Our target is a putative Fis family transcriptional regulator from Amycolatopsis methanolica.

Target sequence: MIEFGRAGPQTLENLSLRVAVASEHGVGDHLVDRILAPLLAQGEFGQELVSSLDAFLAAGMNTAAAAKVLVIHPNTVRYRINQAKHLSGRKLESAQDISEVGWALRRHEWKSRARRLRDSGG

Starting minibinder sequence: SESESESESGSMSDEEFDKYLSIAKDESKSLSVRLDALEKLLEYLKKTNSLKQAVKVFMVYLDIALEYDDDNPEIIRIGREIIKILFKN

Every structure and effect here comes from computational prediction, and none has been confirmed by experiment.

We begin by mutating the binder's leucine 62 to lysine and phenylalanine 87 to leucine. Leu62, in helix 4, packs on the target's Gly102, Trp103 and Arg106, and Phe87, in helix 5, on its Ala95 and Gln96. After these mutations, predicted affinity is much lower. No reliable pose emerges. A positive charge beside the target's arginine is a plausible culprit, though the two changes cannot be separated.

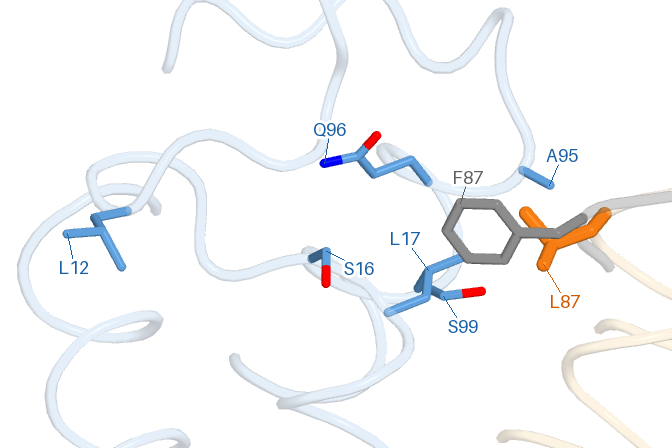
Phenylalanine 87 to leucine near the target's Ala95 and Gln96, with the old side chain gray, the new one orange and target residues blue. Dashes in these pictures mark polar contacts in a single prediction; the description keeps to bonds found in a majority of the models.

Still on the starting design, we change glutamate 8 to leucine and aspartate 70 to proline. Glu8 has no steady target contact, while Asp70, in a loop, lies against the target's Ser23. This variant is predicted to bind better, and it becomes the incumbent, our best design so far. Leu8 stays clear of the target, and Pro70 packs on its Ala22. That small nonpolar patch may prefer an uncharged neighbor.

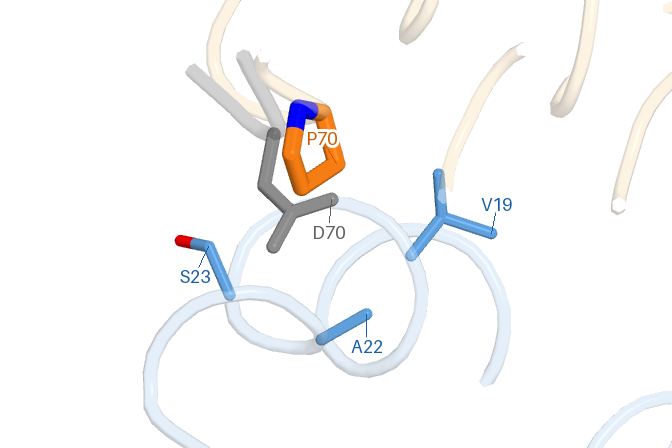
Aspartate 70 to proline near the target's Ala22 and Ser23, with the old binder laid onto the new pose.

Next come aspartate 63 to serine and proline 70 to valine. Asp63 forms a salt bridge with the target's Arg106, and Pro70 rests on its Ala22. The computed verdict is a gain, so both mutations stay. Ser63 hydrogen-bonds to Arg106, Val70 reaches the target's Val21 as well as Ala22, and the binder's Leu66 gains a backbone hydrogen bond to the target's Trp110. Apparently the salt bridge is dispensable in this combination.

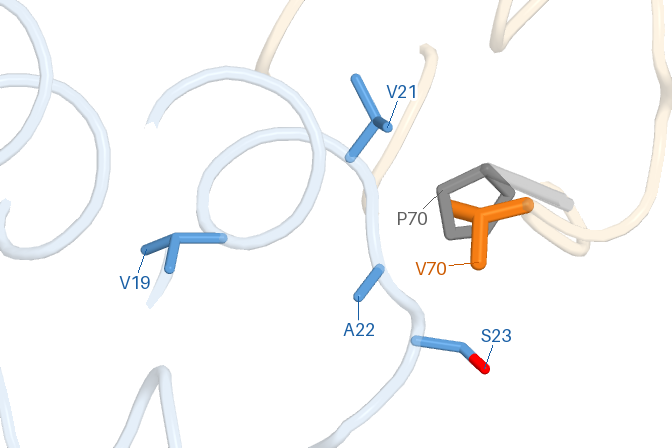
Proline 70 to valine beside the target's Val21, Ala22 and Ser23.

Now take arginine 80 to alanine and phenylalanine 87 to alanine. Arg80 packs on the target's Leu17 near its like-charged Arg18, and Phe87 covers its Ala95 and Gln96. For this binder, the pair helps predicted binding, giving us a new incumbent. The pose shifts. Ala87 only grazes the target, but Ala80 settles on its Leu15 and Ser16, with the binder's Ile83 and Ile76 joining in. The binder's Ala65 meets the target's Trp103, although Leu66 and Val70 lose some packing. Less bulk and less repulsion may let helix 5 reseat.

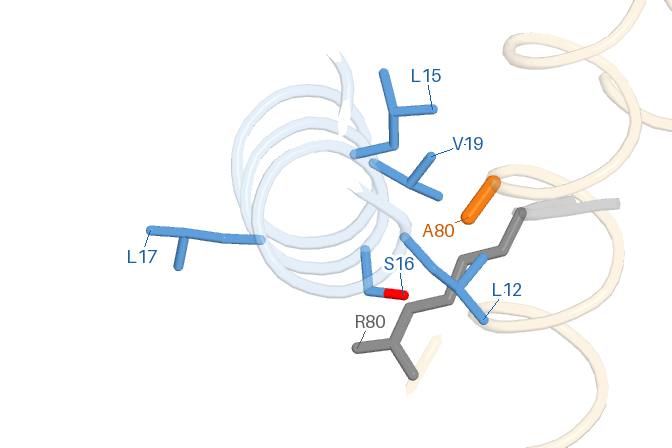
Arginine 80 to alanine near the target's Leu15, Ser16 and Leu17.

We turn to lysine 56 to asparagine and tyrosine 61 to methionine. Lys56 lies over the target's Ala59 and Gly60, while Tyr61 just brushes its Val19 and Trp103. With both changes, modelled affinity falls sharply. Asn56 makes only glancing contact, Met61 has no steady partner, and the binder's Val70 leaves the target's Ser23. Asparagine may be too short to cover its patch.

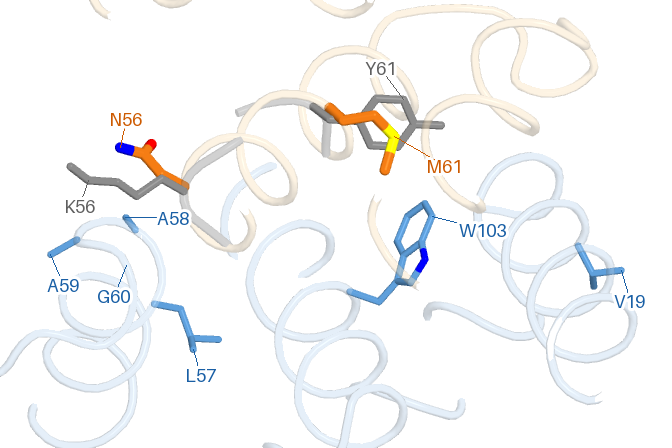
Lysine 56 to asparagine and tyrosine 61 to methionine, with the target's Val19, Ala59, Gly60 and Trp103.

Consider tyrosine 61 to tryptophan with valine 70 to proline. Tyr61 skims the target's Val19 and Trp103, and Val70 sits on its Ser23. This variant is expected to be less able to bind. Trp61 does pack on Trp103, but Pro70 hardly reaches Ser23, and the binder's Ala65, Ile76 and Ala80 each lose packing. The larger ring may win its contact at its neighbors' expense.

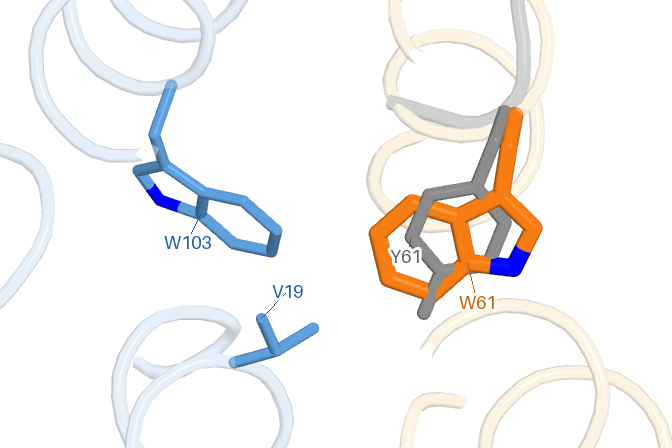
Tyrosine 61 to tryptophan beside the target's Val19 and Trp103.

In helix 5 we try alanine 80 to methionine and leucine 86 to alanine. Ala80 touches the target's Leu15 and Ser16, and Leu86 its Ala95. The prediction is a large loss. Met80 reaches to the target's Leu12 instead, Ala86 nearly lets go of Ala95, and the binder's Ile76 and Lys84 come off Ser16 and Leu15. A long side chain at 80 may prop the helix away.

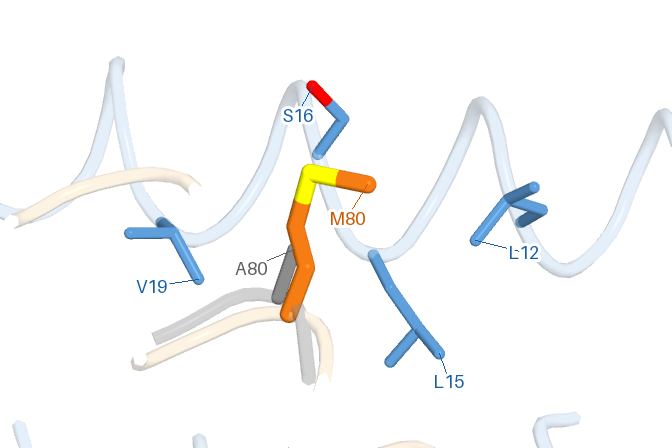
Alanine 80 to methionine among the target's Leu12, Leu15 and Ser16.

Our next variant has lysine 56 to phenylalanine and phenylalanine 58 to tyrosine. Lys56 covers the target's Ala59 and Gly60, and Phe58 packs on its Ser99. Together they badly hinder predicted binding. Yet Phe56 adds the target's Ala58, and Tyr58 hydrogen-bonds to its Trp103 and the backbone of Ser99. The contacts do not explain this result.

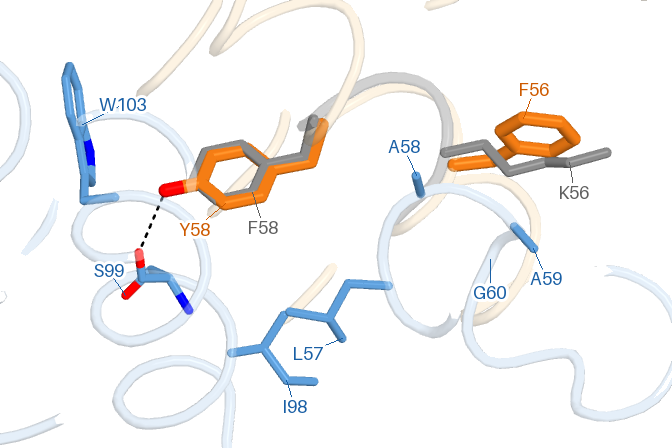
Lysine 56 to phenylalanine and phenylalanine 58 to tyrosine, with the target's Ala58, Ala59, Gly60, Ser99 and Trp103.

Here we combine lysine 56 to tyrosine, methionine 59 to tryptophan and valine 70 to threonine. Lys56 and Val70 contact the target's Ala59, Gly60 and Ser23. Met59 nestles among its Leu57, Ala58, Gly102 and Arg106, with a backbone hydrogen bond to that arginine. Afterward, computed affinity is far lower. The binder finds no dependable pose. Tryptophan might overfill methionine's space, but any of the mutations could contribute.

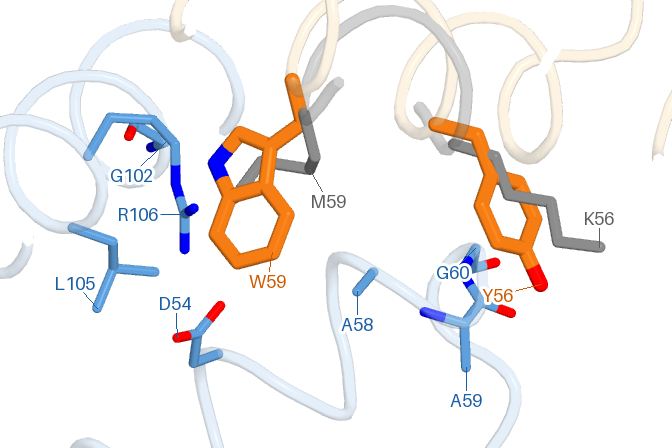
Methionine 59 to tryptophan and lysine 56 to tyrosine, near the target's Ala58, Ala59, Gly60, Gly102 and Arg106.

What about valine 55 to leucine and alanine 80 to serine? Val55 fits against the target's Leu57, Gly60, Met61 and Ile98, and Ala80 against its Leu15 and Ser16. The binder is predicted to be much less able to bind. Leu55 loses Leu57, Ser80 loses Leu15, and the binder's Ile76 and Leu86 also give up packing, though Ile83 gains the target's Val19. Leucine's shape may fit poorly, and a hydroxyl may be unwelcome beside Leu15.

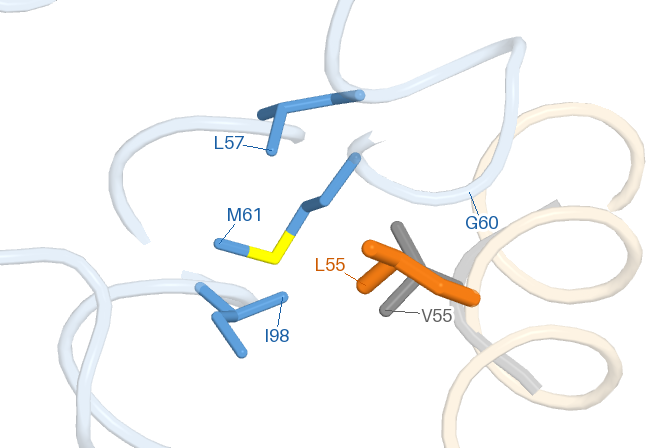
Valine 55 to leucine among the target's Leu57, Gly60, Met61 and Ile98.

Then we have lysine 52 to tyrosine and valine 55 to serine. Lys52 grazes the target's Gly60, and Val55 occupies the hydrophobic patch around its Leu57, Met61 and Ile98. The modelled verdict is a heavy loss. Tyr52 packs on Gly60, and Ser55 hydrogen-bonds to the backbone of Leu57 but no longer packs on Leu57 or Ile98. The polar bond probably cannot repay the lost hydrophobic contact.

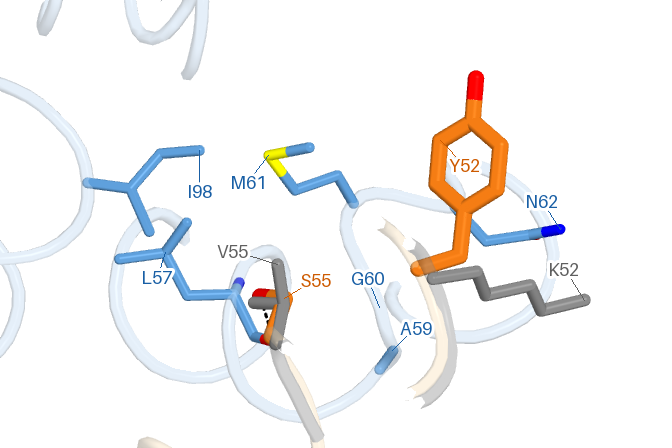
Valine 55 to serine and lysine 52 to tyrosine, with the target's Leu57, Gly60, Met61 and Ile98.

We move to tyrosine 61 to phenylalanine and leucine 62 to tyrosine. Tyr61 lightly touches the target's Val19 and Trp103, while Leu62 packs on its Gly102, Trp103 and Arg106. In the prediction, this pair severely hinders binding. No pose can be trusted. That also happened with lysine at 62, suggesting a need for a compact hydrophobic residue, although neither variant changes that position alone.

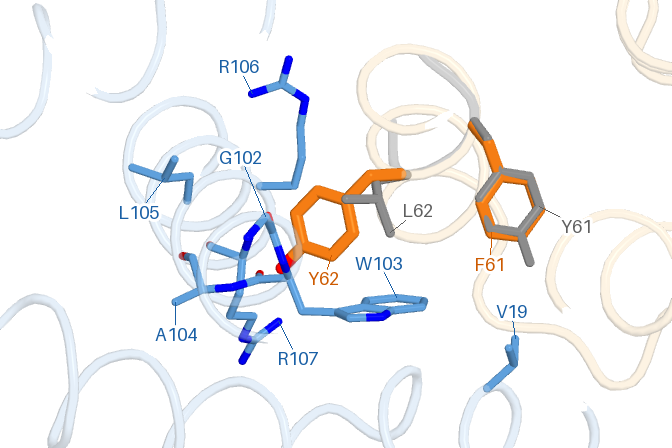
Leucine 62 to tyrosine and tyrosine 61 to phenylalanine near the target's Gly102, Trp103 and Arg106, with the variant laid onto the earlier design's pose.

Next are lysine 56 to leucine and alanine 80 to glycine. Lys56 spans the target's Ala59 and Gly60, and Ala80 its Leu15 and Ser16. After this exchange, expected affinity drops steeply. Leu56 keeps only Ala59, Gly80 scarcely touches Ser16, and the binder's Ile76 and Lys84 lose their packing. Glycine removes a methyl group and tends to loosen helices, either of which could matter.

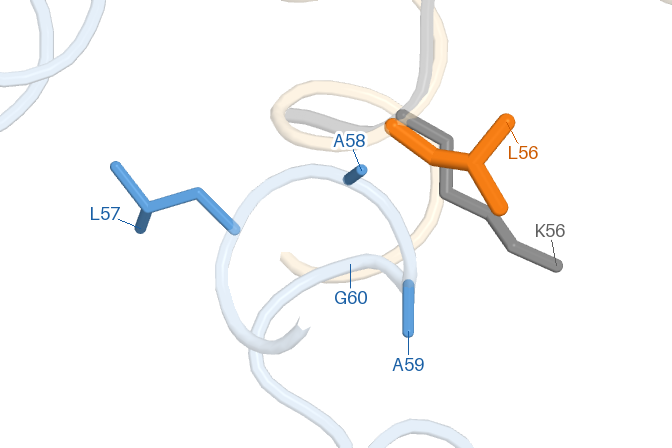
Lysine 56 to leucine beside the target's Ala59 and Gly60.

Now we change methionine 59 to serine and isoleucine 76 to glutamate. Met59 packs on the target's Leu57, Ala58, Gly102 and Arg106, and Ile76 on its Ser16. This variant is modelled as far less able to bind. Ser59 barely reaches the target, Glu76 has no lasting contact, and the binder's Ala80 and Lys84 detach too. Removing nonpolar surface from both helices probably undermines both footholds.

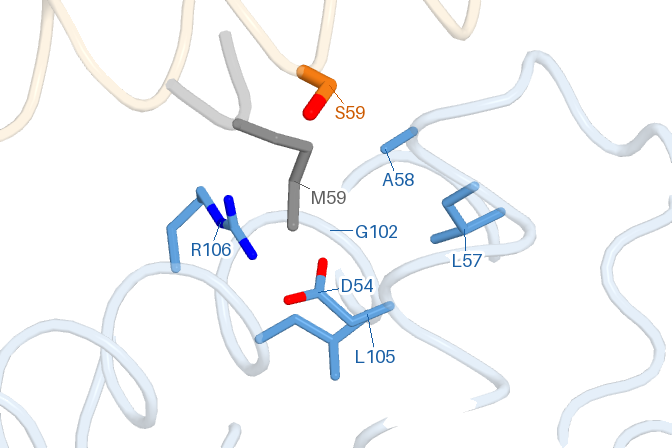
Methionine 59 to serine, with the target's Leu57, Ala58, Gly102 and Arg106.

Take valine 55 to alanine and leucine 62 to isoleucine. Val55 packs around the target's Leu57, Met61 and Ile98, and Leu62 on its Gly102, Trp103 and Arg106. The computed result is a loss. Ile62 keeps those partners, whereas Ala55 makes only faint contact. The binder's Leu51 picks up Met61 and Ile98, but alanine seems to leave the patch underfilled.

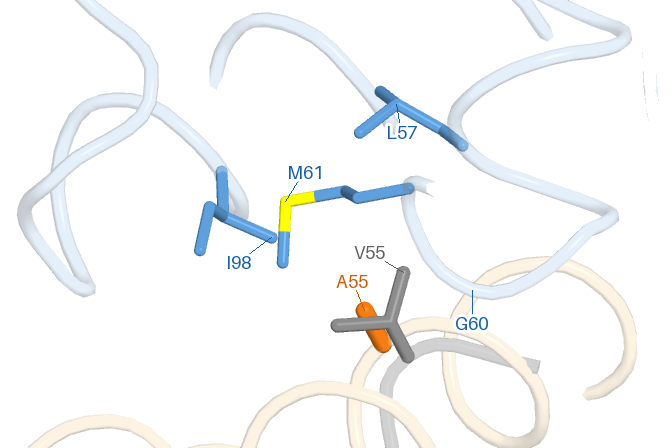
Valine 55 to alanine among the target's Leu57, Met61 and Ile98.

This variant brings lysine 56 to glutamine, leucine 66 to isoleucine and isoleucine 83 to leucine. Lys56 touches the target's Ala59 and Gly60, Leu66 its Trp103, Arg106 and Arg107, and Ile83 its Leu15. The combination helps predicted binding and becomes the incumbent. Each new residue keeps those partners, and Ile66 adds the target's Trp110. The binder's Phe58 and Glu81 gain the target's Ile98 and Leu12, respectively, while Leu86 eases off Ala95. Conserving size while adjusting shape may refine the fit, though no mutation can be credited alone.

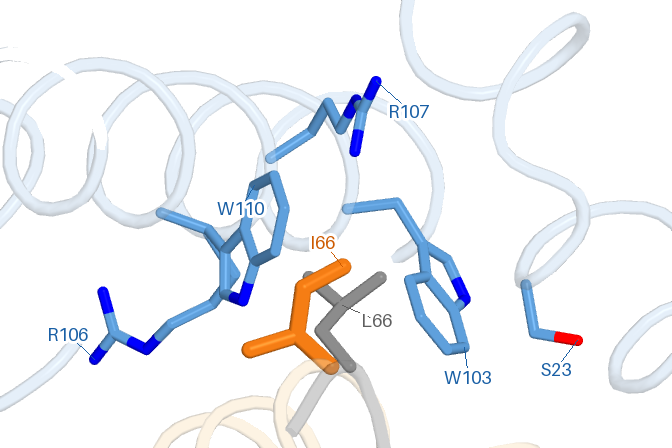
Leucine 66 to isoleucine with the target's Trp103, Arg106, Arg107 and Trp110.

From there we try phenylalanine 58 to aspartate and methionine 59 to tyrosine. Phe58 packs on the target's Ile98 and Ser99, and Met59 on its Leu57, Ala58 and Gly102. With these mutations, predicted affinity is lower. Asp58 forms a salt bridge with the target's Arg18, and Tyr59 packs broadly and hydrogen-bonds to its Asp54. However, the binder's Ile76, Ala80 and Glu81 lose contacts. The new polar bonds may not offset the missing ring at 58 and a looser helix 5.

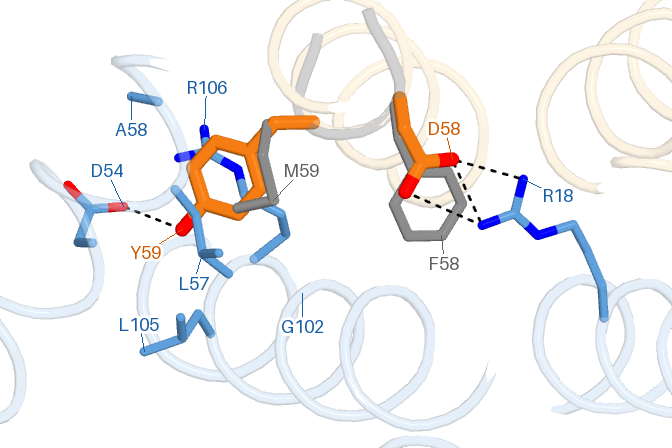
Methionine 59 to tyrosine and phenylalanine 58 to aspartate, with the target's Arg18, Asp54, Leu57, Ala58 and Gly102.

We also test leucine 83 to glutamate and leucine 86 to tryptophan. Leu83 rests on the target's Leu15, and Leu86 skims its Ala95 and Ile98. This variant is expected to bind far less well. Glu83 hydrogen-bonds to the backbone of the target's Asn14 and Leu15 and pairs with its Arg18, while Trp86 packs on Ala95. But the binder's Ala80 and Ala65 lose their packing, so the new interactions may displace a better arrangement.

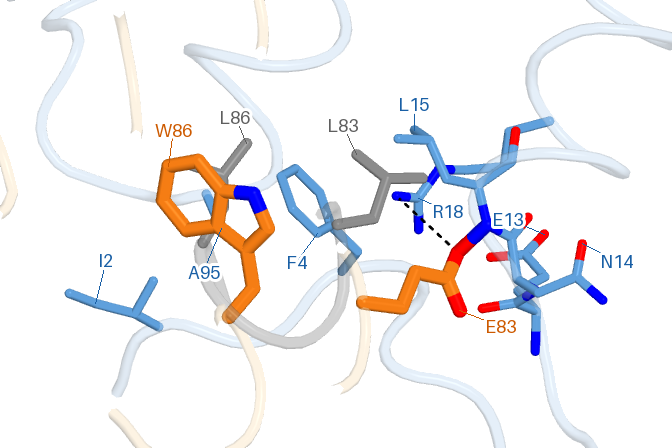
Leucine 83 to glutamate and leucine 86 to tryptophan, near the target's Asn14, Leu15, Arg18 and Ala95.

The best design overall is therefore the incumbent carrying Leu8, Gln56, Ser63, Ile66, Val70, Ala80, Leu83 and Ala87. It is predicted to bind far better than the start, with a confidently modelled interface.

Its sequence: SESESESLSGSMSDEEFDKYLSIAKDESKSLSVRLDALEKLLEYLKKTNSLKQAVQVFMVYLSIAIEYDVDNPEIIRIGAEILKILAKN

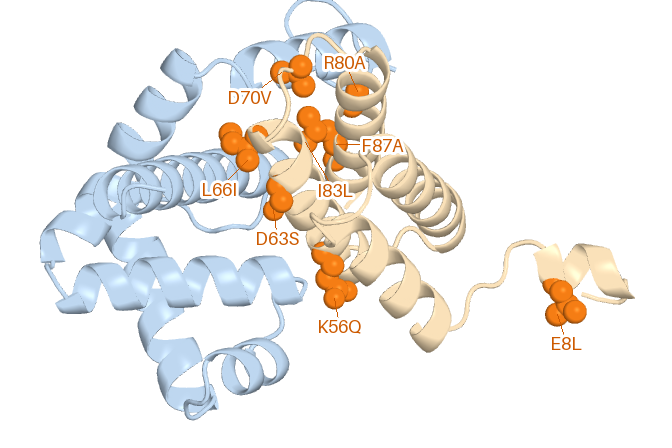
The final complex, with the target pale blue, the binder pale orange and side chains that differ from the start as orange spheres.

So what does this target want? The predictions favor well-fitted, mostly hydrophobic side chains along the binder's helix 4. They favor valine at 55 against the target's Leu57, Met61 and Ile98, phenylalanine at 58 on its Ile98 and Ser99, and methionine at 59 by its Ala58 and Gly102. Leucine at 62 and isoleucine at 66 cover the target's Trp103 and Arg106, with the latter reaching Trp110. At the polar margins, the binder's Gln56 lies over the target's Ala59 and Gly60, Ser63 hydrogen-bonds to its Arg106, and Glu27 and Glu67 pair with its Arg113.

Beyond that helix, the predictions favor valine at loop position 70 and a close-seated helix 5, with Ile76, Ala80 and Leu83 against the target's Leu15 and Ser16. Since mutations always came in groups, the cautions for single positions are inferences: avoid resizing 55 or 80, putting aromatic rings at 56, enlarging or charging 62, and trading hydrophobic packing at 55, 58, 59, 76 or 83 for polar groups. In these models, extra hydrogen bonds and salt bridges do not make up for packing lost elsewhere.